# Mutating a nanobody against holo-[acyl-carrier-protein] synthase

Target, holo-[acyl-carrier-protein] synthase from Methylorubrum extorquens: MILGIGTDLCDIRRIESSLERFGDRFTHRVFTDGERGKCDQRAARGPSYARRFAAKEACAKALGTGMSQGVFWRDMEVVNLPSGQPTLNLTGGAREQLARMVPAGHEARLHLTLTDEPPLAQAFVIIEAVPITATS

Starting nanobody: EVQLVESGGGVVQPGGSLRLSCAASGFISFLSTMSWVRQAPGKGPEWVSSIELVLDEPMYADSVKGRFTISRDNSKNTLYLQMNSLRPEDTALYYCAKDSPLGNTEERSSQGTLVTVSS

Folding the sequences together gives this model.
Amino acid sequence: MILGIGTDLCDIRRIESSLERFGDRFTHRVFTDGERGKCDQRAARGPSYARRFAAKEACAKALGTGMSQGVFWRDMEVVNLPSGQPTLNLTGGAREQLARMVPAGHEARLHLTLTDEPPLAQAFVIIEAVPITATS
Amino acid sequence: EVQLVESGGGVVQPGGSLRLSCAASGFISFLSTMSWVRQAPGKGPEWVSSIELVLDEPMYADSVKGRFTISRDNSKNTLYLQMNSLRPEDTALYYCAKDSPLGNTEERSSQGTLVTVSS
């Protein structure tokens, strides 16, 4: 069953402005070391940061809290599966909020998709509960 | 389009306090700067305070430093201005603005809330 859904449109130019104005203060507050490592190796850093910013906003909306109630930027890390598909790794207060949403006998699954069409980046997050299947 | 609605204005004596609220009707990106602006009768608009949402970093005009405090409640999507030690020169129409505190004179997104400080 679907527990939550969230989307966000992020103006890449606003991300670029924040990178220029605030530098490490912005990137260290919002992004994990892993995320910064990936974004900073790109020739154009703005779109890479914007997609991840949108993913965190979308995830916070899907959790139903926004960036509040113990759900913080760095607790929602964008990572790639071995297939290359993006997903979110939740820690801290975000993980705790997710755990509160999941009914007994179920486990959570997060789905993340990212795209950009300049000047916009977009993320879409679905959180679902799937039954923990007992062995026959 | 985000709608901004101010409240909390009124008539107070010098030295009094008021708390203004700015409720947003839609999503405000954390990449935004939110500001309080005031306009005294017969004068142009004057920047009062701003907050950089992603950094949670407040800024104040020199005339209000130490007396006014800007804050935001993310769970309520509401911006606040706590005004202490009010003076007659603080009398103005107060309104909140997203991103361009003095730059969009054609499209103010709100009507503001009137603060009158008088004996």

The target site is mostly helical. Its hydrophobic residues (I15, F22, F26, V30, F53, M67, W73) lie among arginines (R14, R21, R25, R29) and other polar residues, including S18, E57 and K61. At the start, binder F30, L31, V54 and L55 meet the hydrophobic surface, while binder E52, E57 and D99 form salt bridges with target R21, R25 and R14, respectively.

All structures and binding outcomes here are computational estimates, and none has been measured. Numbering runs sequentially along each chain and follows no antibody scheme.

## Round 1

F30->G, V54->I, L55->M and E57->D leave predicted affinity about the same, so the starting design remains the current lead. Binder I54 reaches target V30 and F53, and M55 adds target F26 and R29. G30 trades ring contacts with target M67 and W73 for a backbone hydrogen bond to target E57. The salt bridges to target R21 and R25 disappear, perhaps offsetting the gains.

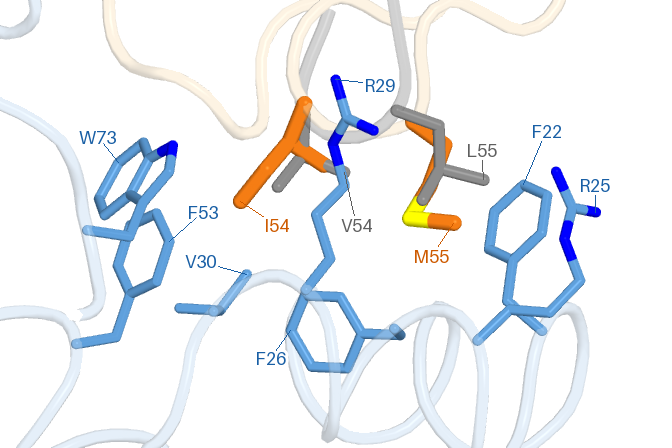
V54->I and L55->M (old side chains gray, new orange) with target F26, R29, V30 and F53 (blue). Throughout, dashed lines are the polar contacts of just the one model drawn; the text follows the consensus of the predictions, so the two can differ.

## Round 2

With L31->Y, L55->E and E57->Y, predicted affinity decreases sharply, and the set is dropped. The binder can no longer be placed reliably. Its L31 had nestled among target R14, I15, F26 and F53, where tyrosine may fit poorly, but no single mutation can be blamed.

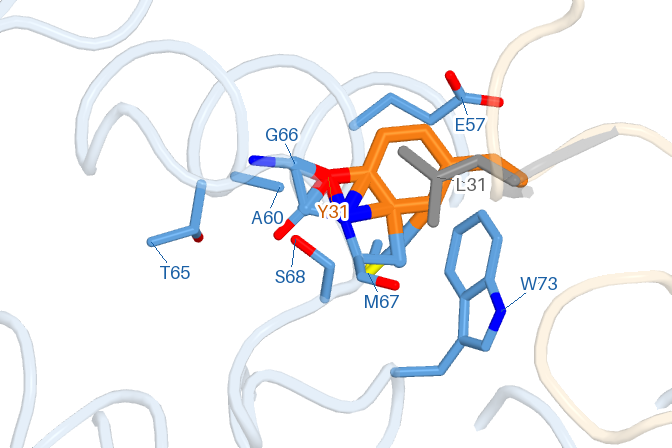
L31->Y near target E57, M67 and W73, with the old binder overlaid on the new pose.

## Round 3

F30->R, S32->K and E57->F also bring a large decrease in predicted affinity and are discarded. The modelled pose is uncertain. Adding two positive charges while removing the acid paired with target R25 plausibly suits this arginine-rich site badly.

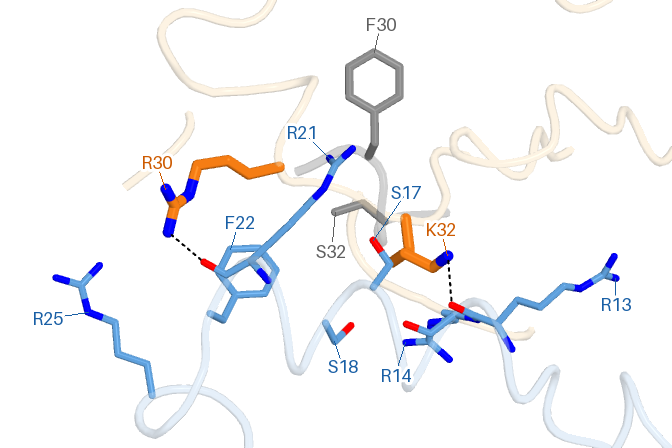
F30->R and S32->K near target R14, R21 and R25, with the old binder overlaid on the new pose.

## Round 4

L31->V, E52->I, L55->E and E57->Y decrease predicted affinity steeply, so the current lead stands. There is no trustworthy pose to interpret. Losing the acids that paired with target R21 and R25 may matter, as may replacing two leucines that met hydrophobic surface.

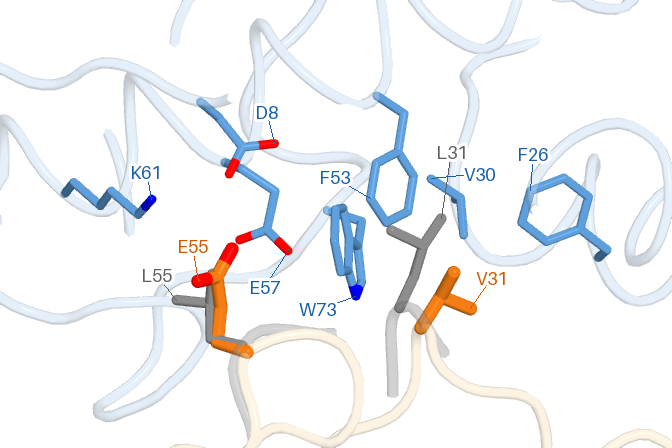
L31->V and L55->E near target F26, F53 and W73, with the old binder overlaid on the new pose.

## Round 5

Predicted affinity holds level with F30->G, V54->L, L55->M and E57->D, which are not kept. Binder L54 adds target V30, M55 spreads to target F26 and R29, and D57 pairs with target R21 instead of R25. G30 makes the same trade as in round 1. Lost hydrogen bonds to target R14 and M67 may cancel the extra packing.

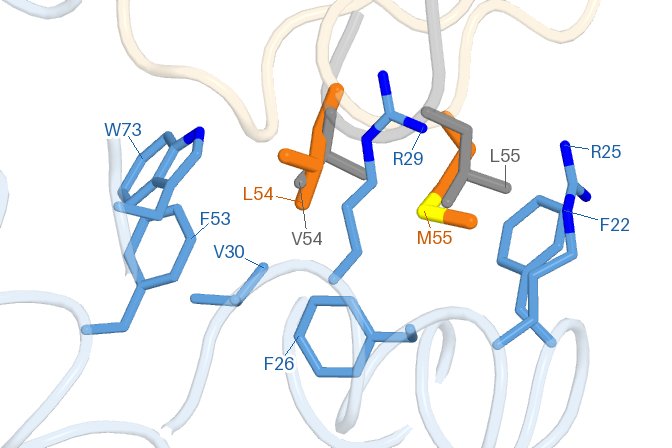
V54->L and L55->M with target F22, F26, V30 and W73.

## Round 6

E52->Y, V54->L and L55->M increase predicted affinity slightly, and this design becomes the current lead. Binder Y52 gives up the salt bridge to target R21 but hydrogen-bonds to S18 while resting against F22. Binder L54 extends to target V30 and F53, keeping its backbone hydrogen bond to R29. The flexible binder M55 lies along target F22, R25, F26 and R29. Fuller coverage of the hydrophobic patch probably helps, although the same L54 and M55 brought no net gain in round 5.

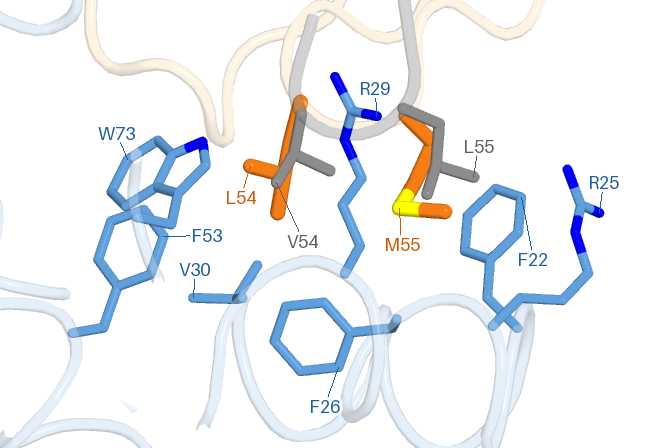
V54->L and L55->M with target F26, R29, V30 and F53.

## Round 7

After F30->G and P58->T, predicted affinity increases, and both join the current lead. With the ring gone from target M67 and W73, the binder's loop engages target E57: the G30 backbone and S29 hydrogen-bond to it, and F27 leans against it. Binder D56 gains a salt bridge to target R29, while binder E57 now pairs with target R21 rather than R25.

T58 makes no lasting contact, so glycine letting the loop settle is the likelier explanation. Its benefit may depend on context, since rounds 1 and 5 included it without a gain.

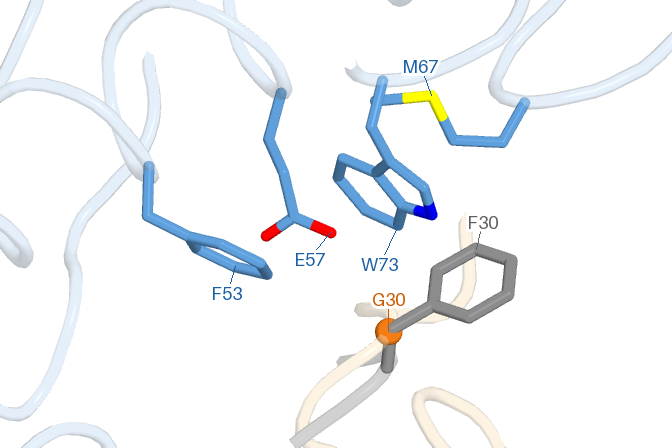
F30->G with target F53, E57, M67 and W73.

## Round 8

Y52->E, D56->E and N104->G decrease predicted affinity and are dropped. Binder E52 loses the tyrosine's contacts with target S18 and F22, and E56 only grazes target R29. Binder position 104 has no stable contact either way. The missing tyrosine is a plausible cause, though it is not isolated.

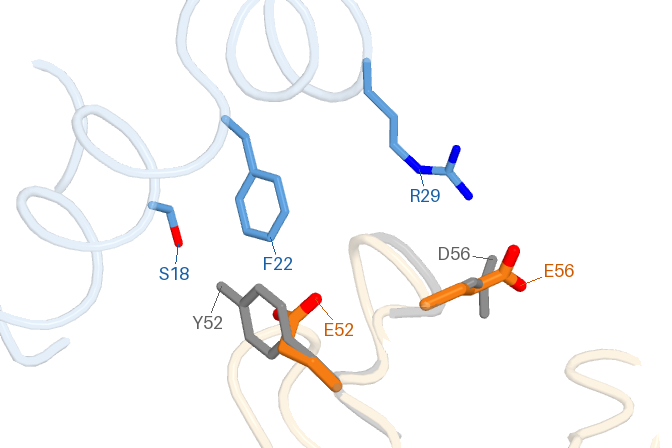
Y52->E and D56->E with target S18, F22 and R29.

## Round 9

S100->N, G103->T and E106->L make no appreciable difference to predicted affinity, and the current lead stays. None of these binder positions consistently touches the target before or after, which may explain their tolerance.

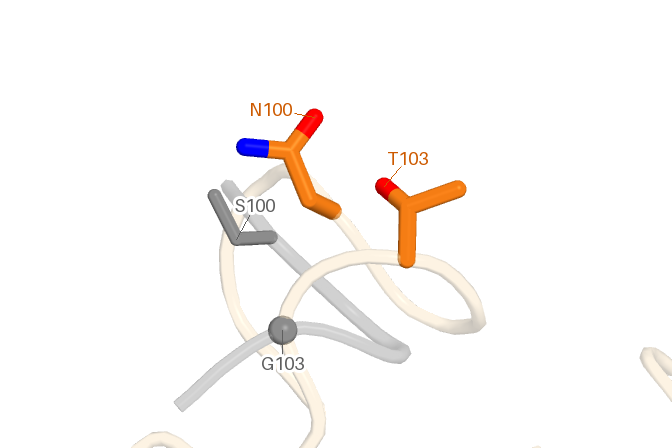
S100->N and G103->T, with no target residue close enough to draw.

## Round 10

Predicted affinity decreases with Y52->E and E106->R, so neither is kept. Binder E52 still touches target F22 but lacks the hydrogen bond to S18. Nearby, binder L54 loses target V30 and M55 loses target F26. Because R106 makes no persistent contact, suspicion again falls on position 52.

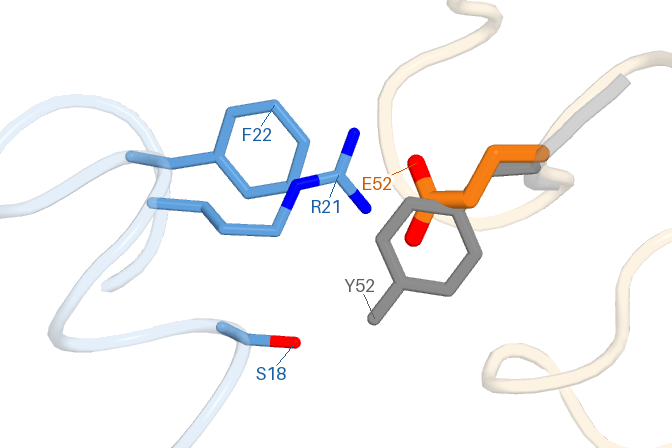
Y52->E with target S18, R21 and F22.

## Round 11

D56->G, T58->P and E106->L leave predicted affinity essentially unchanged and are not adopted. Binder G56 forfeits the salt bridge to target R29, while the other two positions have no regular target partner. This suggests that neither that bridge nor T58 is essential to the gain in round 7.

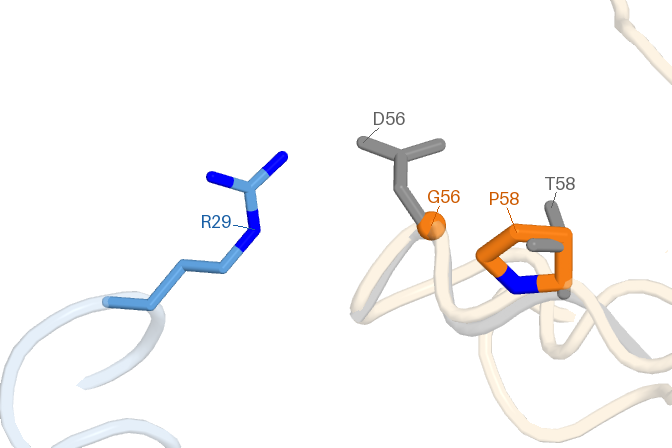
D56->G and T58->P with target R29.

## Round 12

With D56->G, E57->D and T105->V, predicted affinity is again steady, and the current lead is retained. The shorter binder D57 preserves both the salt bridge to target R21 and the contact with F22, so either acid seems to serve. The bridge to target R29 again looks dispensable, and binder V105 does not engage the target.

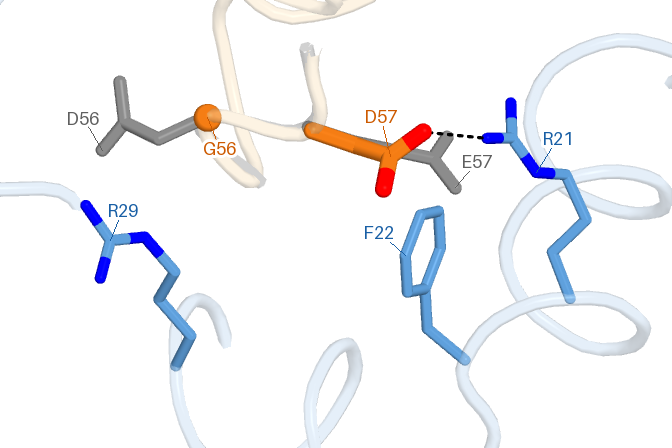
E57->D and D56->G with target R21, F22 and R29.

## Round 13

N104->G and T105->V have little effect on predicted affinity and are set aside. Neither position holds a target contact. Hydrogen bonds appear from binder L31 to target R14 and from binder N74 to target M67, without evident benefit.

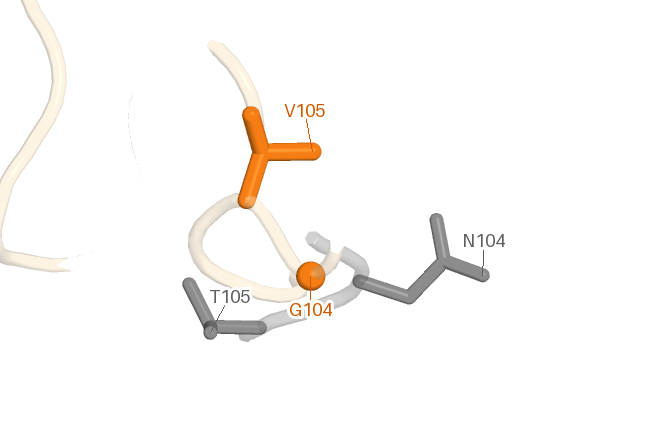
N104->G and T105->V, with no target residue close enough to draw.

## Round 14

Y52->F and P101->G decrease predicted affinity and are rejected. Binder F52 keeps a ring against target F22 but has no hydroxyl to offer S18. That points to a useful hydrogen bond, although glycine at binder position 101 could also loosen its loop without touching the target.

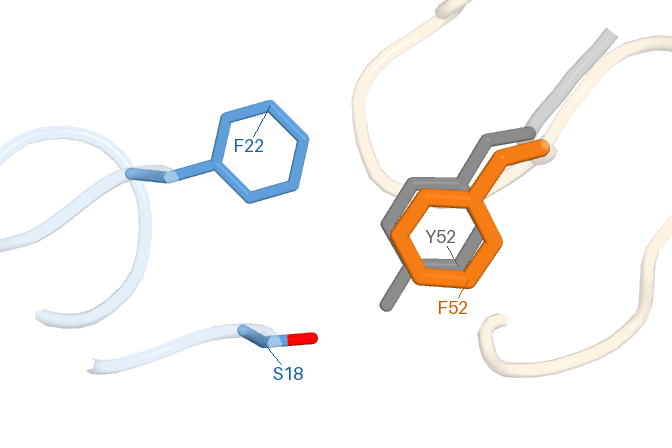
Y52->F with target S18 and F22.

## Round 15

Y52->M, L54->W, M55->D and E57->W yield about the same predicted affinity, so the current lead remains. Binder M52 keeps target F22 but loses S18. W54 shifts from target F53 and W73 toward F22 and R25, which binder W57 also touches. Binder D55 forms salt bridges with target R25 and R29.

These contacts may compensate for the missing tyrosine. An acid at 55 and an aromatic at 57 are evidently tolerable here, so neither class alone readily explains rounds 2 to 4.

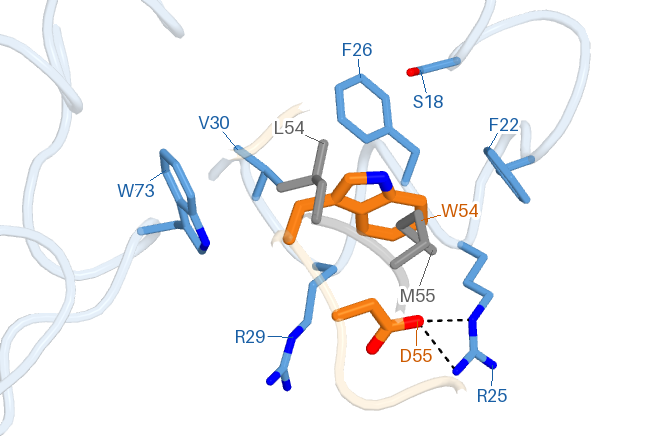
L54->W and M55->D with target F22, R25, F26 and R29.

## Round 16

M34->L, L53->V, D56->G and G103->T increase predicted affinity, and all enter the current lead. None of the new residues makes a sustained target contact. Binder N74 regains its hydrogen bond to the target M67 backbone, and binder R72 no longer sits near the like-charged target R29. Both changes also occur in round 12, however, so the contacts do not explain the gain. Since G56 and T103 appeared earlier in neutral sets, an indirect effect of L34 or V53 on the binder's shape is possible.

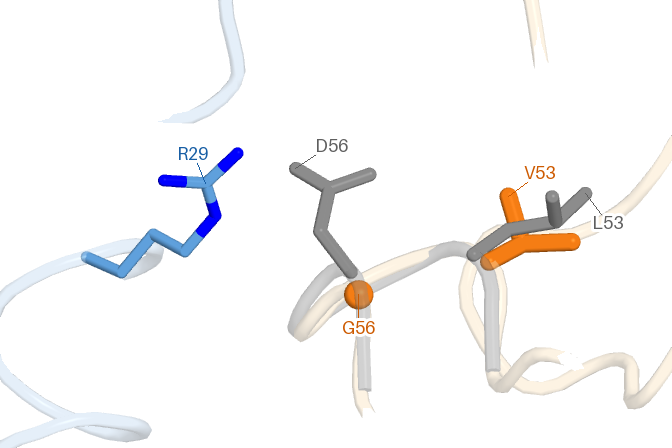
D56->G and L53->V with target R29.

## The best design

The round 16 design is the best overall: EVQLVESGGGVVQPGGSLRLSCAASGFISGLSTLSWVRQAPGKGPEWVSSIYVLMGETMYADSVKGRFTISRDNSKNTLYLQMNSLRPEDTALYYCAKDSPLTNTEERSSQGTLVTVSS

It carries F30->G, M34->L, E52->Y, L53->V, V54->L, L55->M, D56->G, P58->T and G103->T. Its predicted affinity is far above that of the start, and its modelled interface is moderately confident.

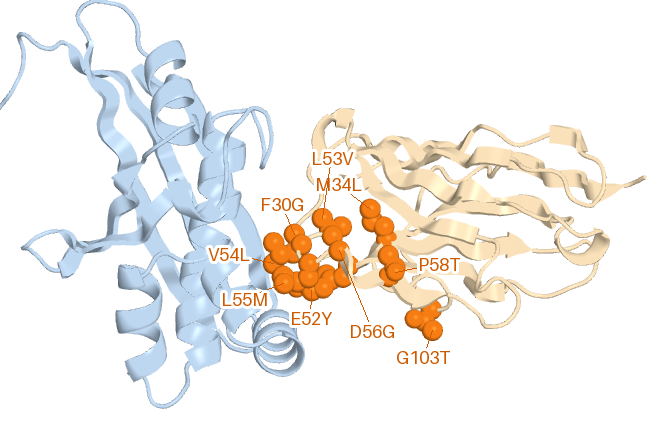
The final complex, with the target pale blue, the binder pale orange and side chains that differ from the start as orange spheres.

## What this target wants

The predictions favor hydrophobic coverage of the helical patch: binder L31 against target I15 and F53, L54 against target F26, V30 and W73, and M55 along target F22, R25, F26 and R29. At binder position 52 they favor tyrosine, which both meets target F22 and hydrogen-bonds to S18.

Around that core, the favored design uses binder G30 and S29 to hydrogen-bond to target E57, with F27 alongside. Acids at binder positions 57 and 99 pair with target R21 and R14, whereas the acid at 56 appears optional.

The predictions disfavor glutamate or phenylalanine in place of binder Y52. They strongly disfavor the sets that replace L31 or put positive charges at 30 and 32, all of which also remove the acid at 57. Each of these cautions rests on mutations made in combination.